# Reading an antibody interface on a PqqD family protein

The surface this antibody covers is a stretch of beta strand and the flank of a neighboring helix, on an HPr-rel-A system PqqD family protein from Ignavibacteria. The binder is an Fv, made of heavy and light variable domains.

Target sequence: MTNYKLSSNLAISDNGFLFLSTTGETFTVNDIAKVVLMDLKNDINYKSIFDKLLKEYEVEEKILERDLEDFFNQLNVYNLLEEK

Starting Fv: VH: QVQLVQSGAEVKKPGSSVKVSCKASGGSISYQANSWVRQAPGQGLEWMGWIVPGARRTNYAQKFQGRVIITADESSNTAYMELNSLKSEDTAVYYCAKDTSDRSGSGLYLVTGRLGIWGQGTMVTVSS VL: DIVLTQTPLSLPVSLGDQASISCRSSQSLLESLANKYFHWYLQKPGQSPKLLIYKASNRASGVPDRFSGSGSGTDFTLKISRVEAEDLGVYFCSQLSIDLRVTFGAGTKLELK

Predicted complex (target, then binder):
């Protein structure tokens, strides 16, 4: 996680619409995922993102850990992450 | 296999509103876009908008922006389309249709416009 | 908004004929990317539309191999190698825009001579 950044080929709209120019794949995201993506774009590390979300959204730690891990796995599956 | 069953036909007066339901069985509505498409008698297909319930995200055709409200209730596995300020030209069959992209999860949702599953259609007649 | 222009609007055939339907998109994308947004549907009389071809060339489940889709960029074609009675109806192309909106073509009615 800490060795990855968002792909430079990923466009993110203010409406939470995603376009990966290398594959043409198009996505949407929920509001929390949009926050995570913007933080990743600003090179904020996983622990900082996790701590921020835990405080701001009053989510249970176990649930956030699972959801965030699943989200990062999905980003990797769709090639939305690159090595730093 | 996923099936979409829509509410029954409606007759409405100009200026009123209609709300059509689309209940899914055999699969959840949460993970892909659920579109609404209408077809006036003898005419082609006109996309109105979609909702991705898991994302709580909607998108509308420019023509319907401000008049259409698309919602979903994940607990009842049902999507809804409400069209306001009805006019006679809104007389049409209204379809719900589900994007059949691969399921992703945890806040990332593929949207492809591949409408693989369609409801039976709901006739809405707007007459004075 | 994308404009999809289908030709012809009406295509009279005899059973067993080869049929060809064209759809041109106003969306200007790289050829390989445009295909991912482009799909074909068949609506038989009195029925809901059914997905026929997705991503320009992939047959949906249960679609016979006499149907083929091709094209890239802005020009797409649907072909039927031997028309059968069950193939009669209206064919629609569709495309997803990069702002995630769907557009349909006006339709092509495949009908007997």
């Amino acid at each position: 996680m800490t060795n990855y950044k968002l792909s430079s080929n990923l466009a993110i709209s203010d409406n939470g619409f995603l376009f990966l120019s290398t594959t043409g794949e198009t996505f949407t995201v929920n509001d929390i995922a949009k926050v995570v993506l913007m933080d990743l774009k600003n090179d904020i590390n996983y622990k900082s993102i996790f701590d921020k979300l835990l405080k701001e959204y009053e989510v249970e730690e176990k649930i956030l850990e699972r959801d965030l891990e699943d989200f990062f796995n999905q980003l990797n599956v769709y090639n939305l992450l690159e090595e730093k | 296999q996923v099936q979409l069953v829509q509410s029954g036909a409606e007759v409405k007066k100009p200026g009123s509103s209609v709300k059509v339901s689309c209940k899914a069985s055999g699969g959840s509505i949460s993970y892909q876009a659920n579109s609404w498409v209408r077809q006036a008698p003898g005419q082609g297909l006109e996309w109105m908008g979609w909702i991705v319930p898991g994302a709580r995200r909607t998108n509308y055709a420019q023509k319907f922006q401000g008049r259409v409200i698309i919602t979903a209730d994940e607990s009842s596995n049902t999507a809804y389309m409400e069209l306001n300020s009805l006019k006679s030209e809104d007389t049409a069959v209204y379809y719900c249709a589900k994007d059949t992209s691969d399921r992703s999860g945890s806040g990332l949702y593929l949207v492809t416009g591949r409408l693989g599953i369609w409801g039976q259609g709901t006739m809405v007649t707007v007459s004075s | 908004d994308i404009v999809l222009t289908q030709t012809p609007l009406s295509l009279p055939v005899s059973l067993g004929d080869q049929a060809s339907i064209s759809c041109r998109s106003s969306q200007s994308l790289l050829e390989s990317l445009a295909n991912k947004y482009f799909h074909w549907y068949l609506q038989k009389p009195g029925q809901s539309p059914k997905l026929l071809i997705y991503k320009a060339s992939n047959r949906a489940s249960g679609v016979p191999d006499r149907f083929s889709g091709s094209g890239s960029g802005t020009d797409f074609t649907l072909k039927i190698s031997r028309v059968e009675a069950e193939d009669l109806g209206v064919y629609f192309c569709s495309q997803l825009s990069i702002d995630l909106r769907v557009t349909f073509g006006a339709g092509t009615k495949l009908e007997l001579k």

Every structure and outcome here comes from computer modelling of the interface, and none is measured. Numbering runs sequentially along each chain. Binder residues are marked heavy or light, and unmarked residues belong to the target.

At the start, heavy CDR-H3 runs along the strand from Thr26 to Asn30 and leans against Phe27 and Tyr78. Heavy CDR-H2 covers Phe17 and Thr28, while the light chain sits around Gly24. Each step is compared with the parent, the best design up to that point.

## 1. What does heavy Arg57Glu + heavy Gly105Leu do?

Computed binding drops sharply, and the starting design remains the parent. In CDR-H2, heavy Arg57 forms a salt bridge with Asp31, hydrogen-bonds to the backbone of Asn15 and Val29, and rests on Phe17. Heavy Gly105, in CDR-H3, only grazes Gln74. The variant has no reliable pose. Reversing a charge beside Asp31 may be costly in this parent, but the leucine could equally be responsible.

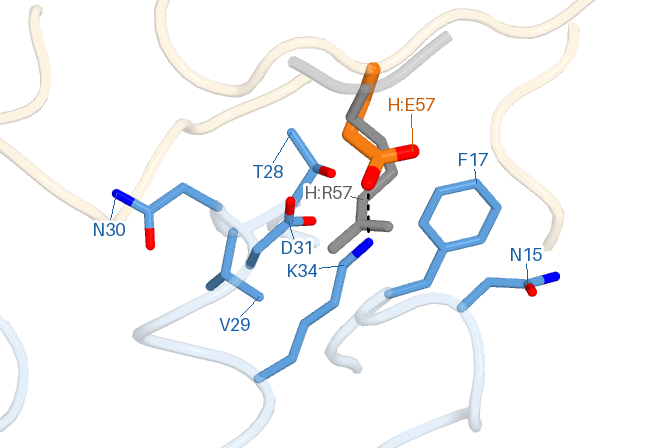
Heavy Arg57Glu (old side chain gray, new one orange) is shown with target residues in blue, including Asn15, Phe17, Val29 and Asp31. Dashes in these pictures mark polar contacts in a single prediction; the description keeps to bonds found in a majority of the models.

## 2. How does heavy Val52Ile + heavy Gly107Thr + heavy Val111Ile fare?

It brings a large predicted loss and is set aside. In the parent, heavy Val52 and heavy Val111 both contact Thr28, while the backbones of heavy Gly107 and heavy Val111 pair with Asn30 and Thr26. All three substitutions add bulk along this strand, but the model cannot place the variant with confidence, so the cause stays open.

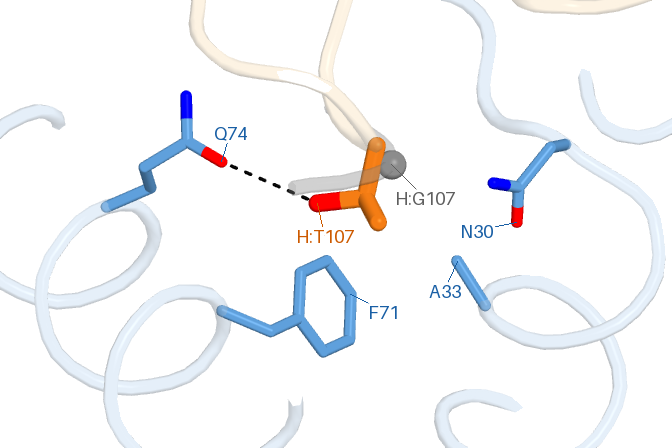
Heavy Gly107Thr is shown with Asn30, Ala33, Phe71 and Gln74.

## 3. What follows from heavy Gly105Leu + heavy Ser106Ile?

Predicted binding is greatly reduced, and the parent stays. Heavy Gly105 brushes Gln74 and heavy Ser106 lies against Asp70; the variant's placement is uncertain. Glycine allows backbone angles that leucine disfavors, so the loop's turn may suffer, although the pair does not separate the two substitutions.

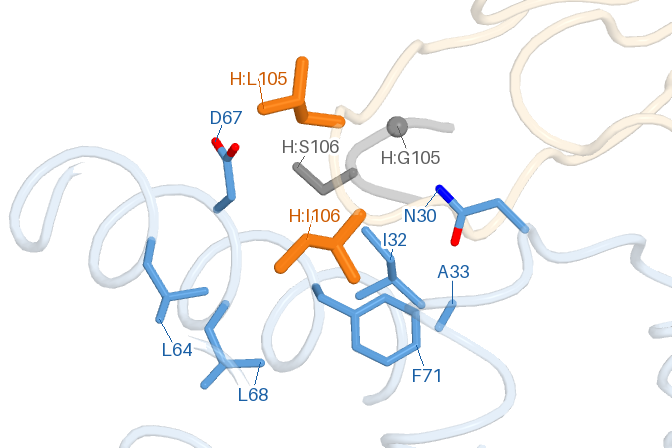
Heavy Ser106Ile and heavy Gly105Leu are shown with Asn30, Ile32, Ala33, Asp67, Leu68 and Phe71.

## 4. What does heavy Ser106Ile + heavy Gly107Thr change?

Computed binding goes far down, so neither is kept. Heavy position 106 leaves Asp70 and only skims Gln74. Heavy Thr107 meets Phe71 and hydrogen-bonds to Gln74, as does the backbone of heavy Leu108, but the glycine's backbone pairing with Asn30 is gone. The loop appears to drift from strand to helix, leaving the isoleucine with little to bury itself against.

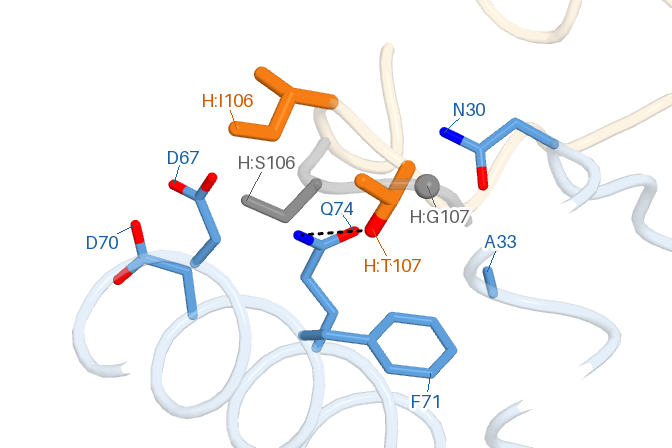
Heavy Gly107Thr and heavy Ser106Ile are shown with Asn30, Asp70, Phe71 and Gln74.

## 5. Where does heavy Ser104Phe + heavy Gly107Val + light Asp99Gly lead?

The result is a large predicted loss, and the parent holds. Beforehand, heavy Ser104 contacts Tyr78, heavy Gly107 pairs with Asn30, and light Asp99 in CDR-L3 lies at the fringe of Phe17. Larger side chains might crowd CDR-H3, but no dependable pose exists to test that idea.

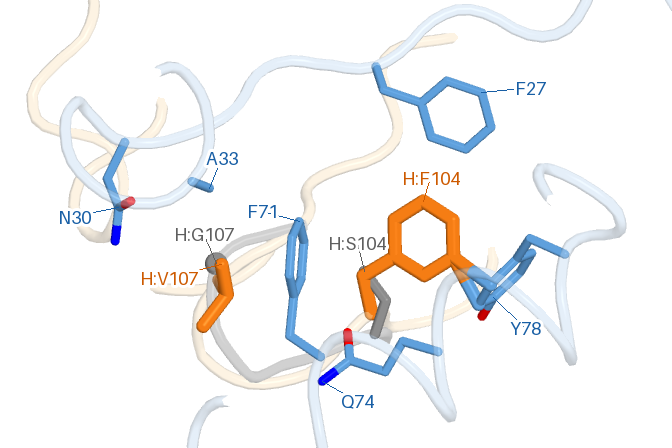
Heavy Gly107Val and heavy Ser104Phe are shown with Phe27, Asn30, Phe71 and Tyr78.

## 6. What happens with heavy Tyr109Leu + light Leu96Asp?

Predicted binding falls steeply and the pair is dropped. Heavy Tyr109 lies against Thr28 and pairs with its backbone, while light Leu96 makes only glancing contact with Thr26. The variant cannot be placed reliably. Losing the aromatic ring or adding a charge near the interface could each contribute.

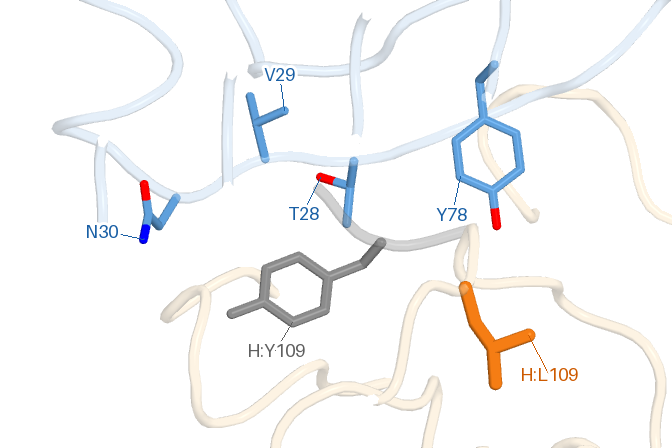
Heavy Tyr109Leu, laid onto the parent's pose, is shown with Thr28, Val29, Asn30 and Tyr78.

## 7. What comes of heavy Val52Glu + heavy Gly105Asp + heavy Leu108Phe?

Computed binding is much reduced, leaving the parent in place. Heavy Val52 covers Thr28, heavy Gly105 sits at the edge of Gln74, and heavy Leu108 nestles among Phe27, Gln74, Tyr78 and Leu80. Acids are costly to bury and phenylalanine needs more room than leucine, but with the pose unresolved these are only possibilities.

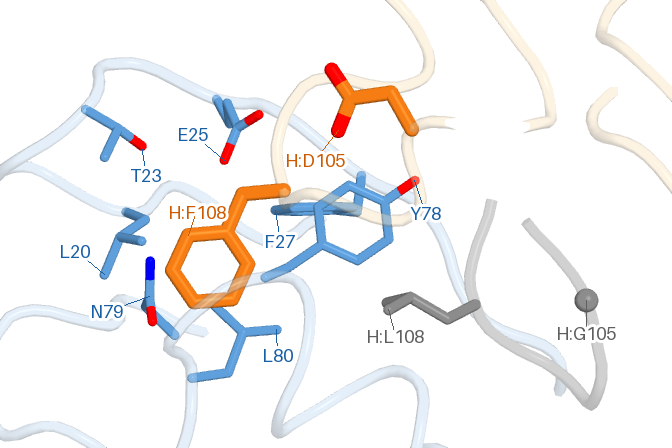
Heavy Leu108Phe and heavy Gly105Asp, laid onto the parent's pose, are shown with Glu25, Phe27, Tyr78 and Leu80.

## 8. What does heavy Val111Ile do alone?

Predicted binding is improved, and this becomes the parent. Isoleucine keeps the valine's backbone pairing with Thr26 and its contact with Thr28, and now presses against Phe17 and Thr26 too. Its extra carbon probably fills space on the sheet, while its beta branch still suits a strand.

Heavy Leu110 also reaches Glu25. Some contacts lapse, including heavy Ser104 with Tyr78 and light Lys36 with Gly24. The substitution also appears in step 2, so that loss probably depends on its companions.

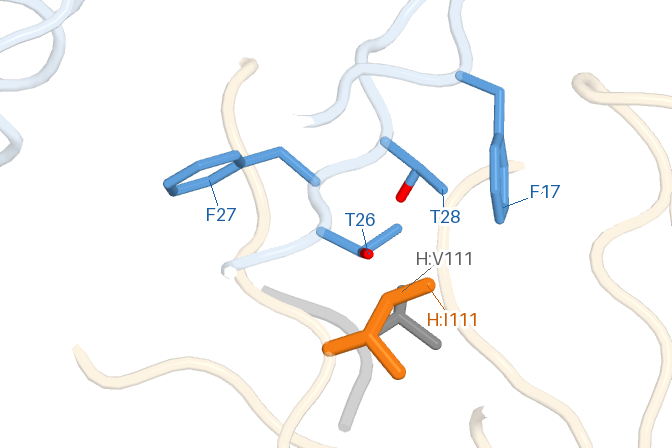
Heavy Val111Ile is shown with Phe17, Thr26, Phe27 and Thr28.

## 9. How does heavy Arg57Glu + heavy Ser106Ile + light Ala34Arg compare?

Computed binding goes up, and all three are carried forward. Where heavy Ser106 only brushes Phe71 and Gln74, isoleucine settles among Ile32, Ala33, Asp67, Leu68 and Phe71, a largely hydrophobic pocket between helices. Heavy Arg103 gains a hydrogen bond to Gln74, the backbone of heavy Gly105 bonds to Asn30, and heavy Ala55 meets Phe17.

In this parent heavy Arg57 already lacks its salt bridge, and glutamate keeps the remaining Phe17 contact, which may explain the contrast with step 1. Light position 34 has no consistent target contact either way. The filled pocket is a plausible source of the gain, but this step cannot divide the credit.

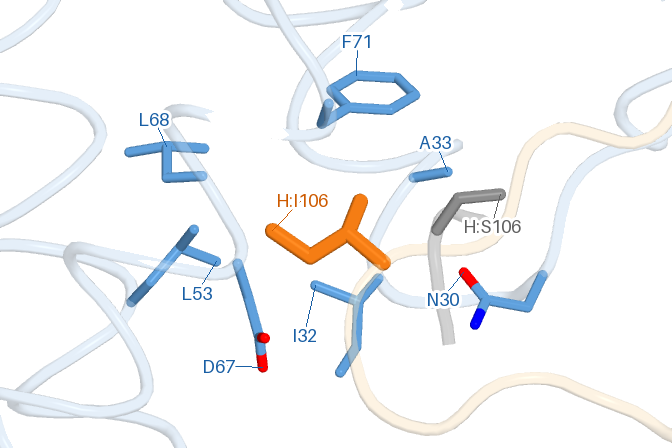
Heavy Ser106Ile is shown with Ile32, Ala33, Asp67, Leu68 and Phe71, with the old binder laid onto the new pose.

## 10. What results from heavy Ile106Ser + heavy Tyr109Arg + light Leu33Lys?

A large predicted loss follows, and the step 9 design stays. Heavy Ser106 gives up the pocket for a hydrogen bond to Gln74. Heavy Arg103 loses Gln74, and heavy Gly105 and heavy Gly107 each lose a backbone bond to Asn30. Heavy Arg109 retains the pairing with Thr28, and light position 33 remains without lasting contact. Emptying the pocket may loosen the whole loop tip.

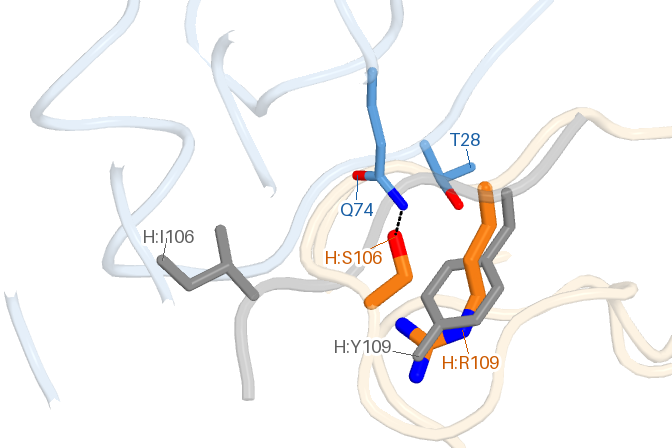
Heavy Ile106Ser and heavy Tyr109Arg are shown with Thr28 and Gln74, with the old binder laid onto the new pose.

## 11. What is the effect of heavy Arg103Leu?

Computed binding goes down a long way, so arginine is retained. Heavy Arg103 hydrogen-bonds to Gln74, whereas leucine merely grazes Tyr78, and a new contact between heavy Tyr109 and Thr28 does not compensate. As the only substitution, it suggests that this CDR-H3 position needs reach and a hydrogen-bond donor.

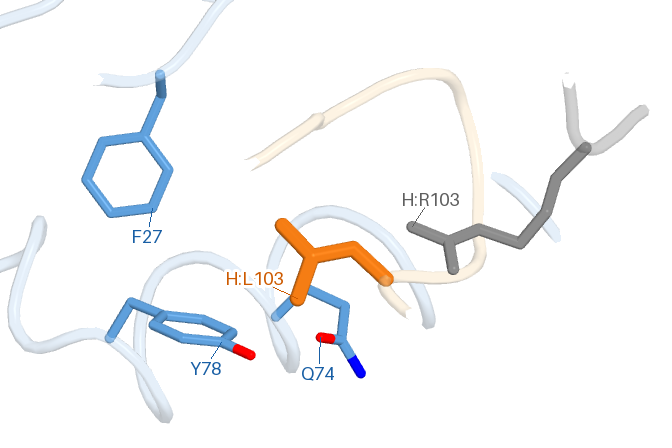
Heavy Arg103Leu is shown with Phe27, Gln74 and Tyr78, with the old binder laid onto the new pose.

## 12. What does heavy Glu57Tyr + heavy Gly105Tyr + heavy Leu108Ser bring?

Predicted binding is heavily reduced, and the parent is kept. Heavy Tyr57 still contacts Phe17. Heavy Tyr105 keeps the backbone bond to Asn30, adds one to Asp67 and reaches Val59 and Ile63, while heavy Ile111 gains Phe27.

However, heavy Ser108 trades the leucine's packing against Phe27, Phe71, Gln74 and Tyr78 for hydrogen bonding to Gln74, and heavy Arg103 loses its own bond there. The added contacts may be unable to replace a hydrophobic side chain among those rings.

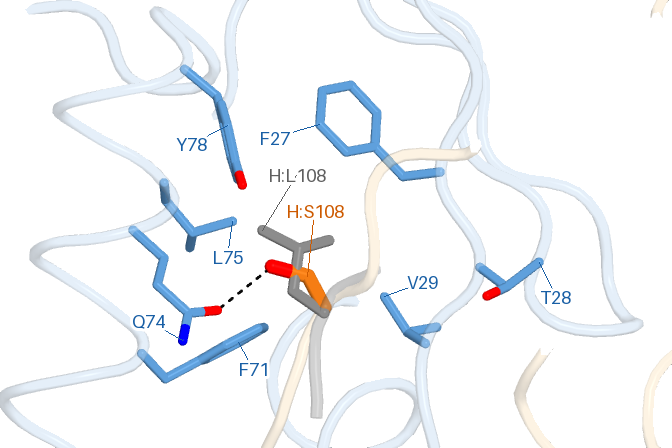
Heavy Leu108Ser is shown with Phe27, Phe71, Gln74 and Tyr78.

## 13. How does heavy Tyr31Arg + heavy Tyr109Gln turn out?

It gives a large predicted loss and goes no further. In this parent, heavy Tyr31 of CDR-H1 lies across Val29, Asn30 and Asp31 and hydrogen-bonds to Asp31. Arginine keeps only the Asn30 contact and a backbone bond to Thr28, forming no salt bridge with the nearby acid.

Heavy Gln109 preserves the pairing with Thr28. The backbones of heavy Ile106 and heavy Leu108 gain bonds to Gln74, and heavy Leu108 reaches Leu75. The lost coverage by heavy Tyr31 may matter, though removing either ring could be responsible.

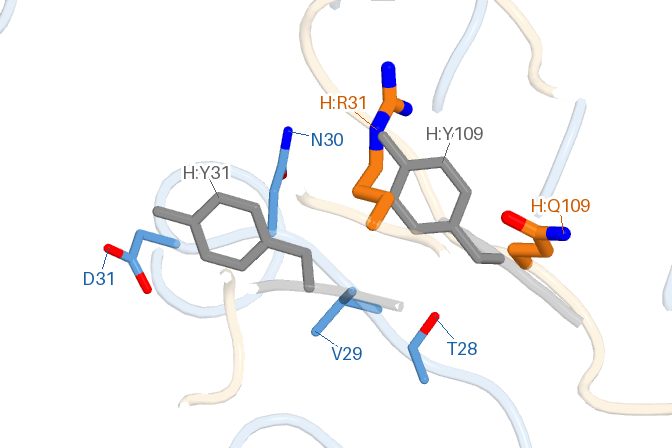
Heavy Tyr31Arg and heavy Tyr109Gln are shown with Thr28, Val29, Asn30 and Asp31.

## 14. What happens with heavy Gly107Thr + light Leu100Lys?

There is a predicted gain, and the pair enters the parent. Heavy Thr107 keeps the glycine's backbone bonds to Asn30 and adds one through its hydroxyl. Light Lys100 gives up the leucine's contact with Phe17, stays against Thr26 and hydrogen-bonds to the backbone of Gly24. The backbones of heavy Ile106 and heavy Leu108 bond to Gln74, and heavy Leu108 exchanges Phe71 for Val29.

Either substitution could drive the gain. Unlike in step 4, the threonine stays with Asn30, perhaps because heavy Ile106 is now seated in its pocket.

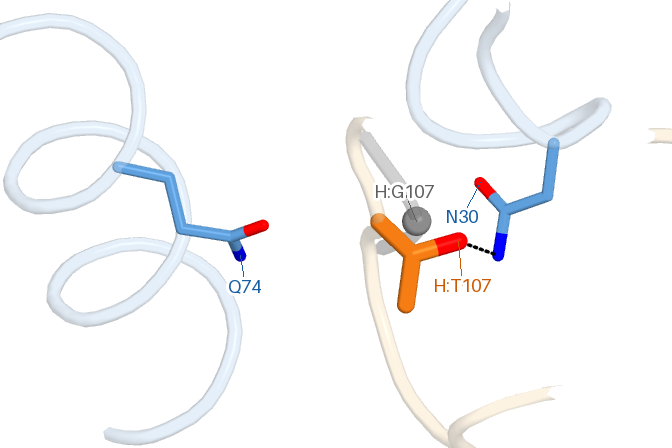
Heavy Gly107Thr is shown with Asn30 and Gln74.

## 15. What does heavy Ile106Val do?

Predicted binding is essentially unchanged, and the parent keeps isoleucine. Valine still contacts Ile32, Ala33, Asp67 and Phe71, though Leu68 and the backbone bond to Gln74 are lost. A shorter branched hydrophobic side chain apparently fills enough of the pocket.

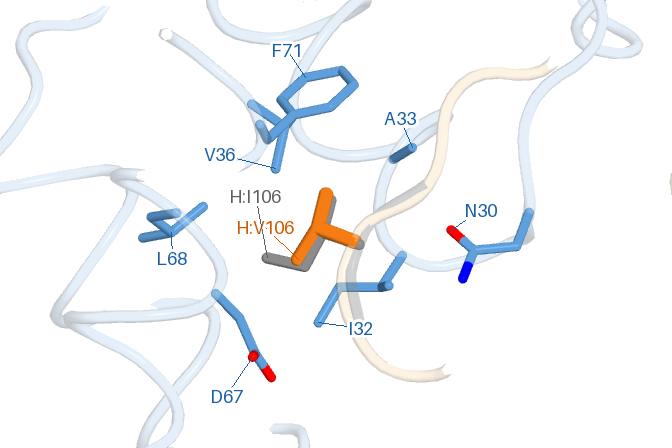
Heavy Ile106Val is shown with Ile32, Ala33, Asp67, Leu68 and Phe71.

## 16. What does heavy Ile106Ser do alone?

Computed binding falls sharply, so isoleucine stays. The parent's well-filled pocket and backbone bond to Gln74 give way to a complex the model cannot place reliably. Serine is small and polar, and comparison with valine suggests that hydrophobic filling is what holds this loop tip.

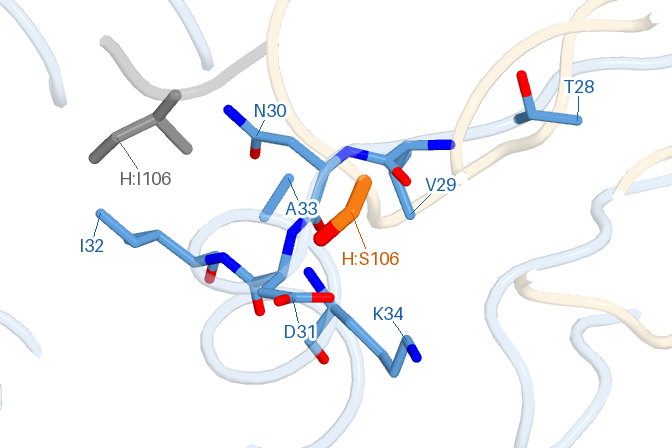
Heavy Ile106Ser, laid onto the parent's pose, is shown with Asn30, Asp31, Ile32 and Ala33.

## What this target wants from a binder

The best design overall comes from step 14, with a confidently modelled interface and predicted binding far above the start. It carries heavy Arg57Glu + heavy Ser106Ile + heavy Gly107Thr + heavy Val111Ile + light Ala34Arg + light Leu100Lys.

Final Fv: VH: QVQLVQSGAEVKKPGSSVKVSCKASGGSISYQANSWVRQAPGQGLEWMGWIVPGARETNYAQKFQGRVIITADESSNTAYMELNSLKSEDTAVYYCAKDTSDRSGITLYLITGRLGIWGQGTMVTVSS VL: DIVLTQTPLSLPVSLGDQASISCRSSQSLLESLRNKYFHWYLQKPGQSPKLLIYKASNRASGVPDRFSGSGSGTDFTLKISRVEAEDLGVYFCSQLSIDKRVTFGAGTKLELK

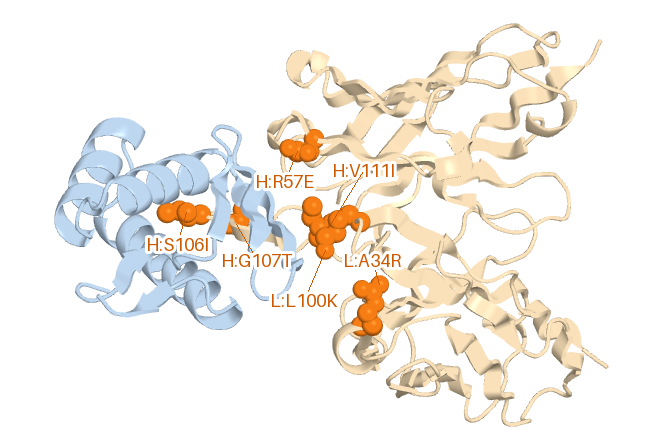
The final complex shows the target in pale blue and the binder in pale orange, with side chains that differ from the start as orange spheres.

The predictions favor a CDR-H3 whose backbone pairs with Thr26, Thr28 and Asn30 through heavy positions 111, 109 and 107. Single substitutions give the firmest guidance on side chains: isoleucine over valine at heavy 111 against Phe17, isoleucine or valine at heavy 106 between the helices, and arginine over leucine at heavy 103 to reach Gln74.

Combined substitutions more tentatively favor leucine at heavy 108 against Phe27 and Tyr78, tyrosine at heavy 31 and 109, and glycine at heavy 105. Threonine at heavy 107 with lysine at light 100 adds hydrogen bonds at both ends of the strand, and light Lys36 forms a salt bridge with Glu25 in the final model.

The predictions argue against small polar residues in the filled hydrophobic sites and against changes that pull the loop off Asn30. They also depend on context, since heavy Ser106Ile + heavy Gly107Thr gives a large predicted loss in the starting design, yet both belong to the final one.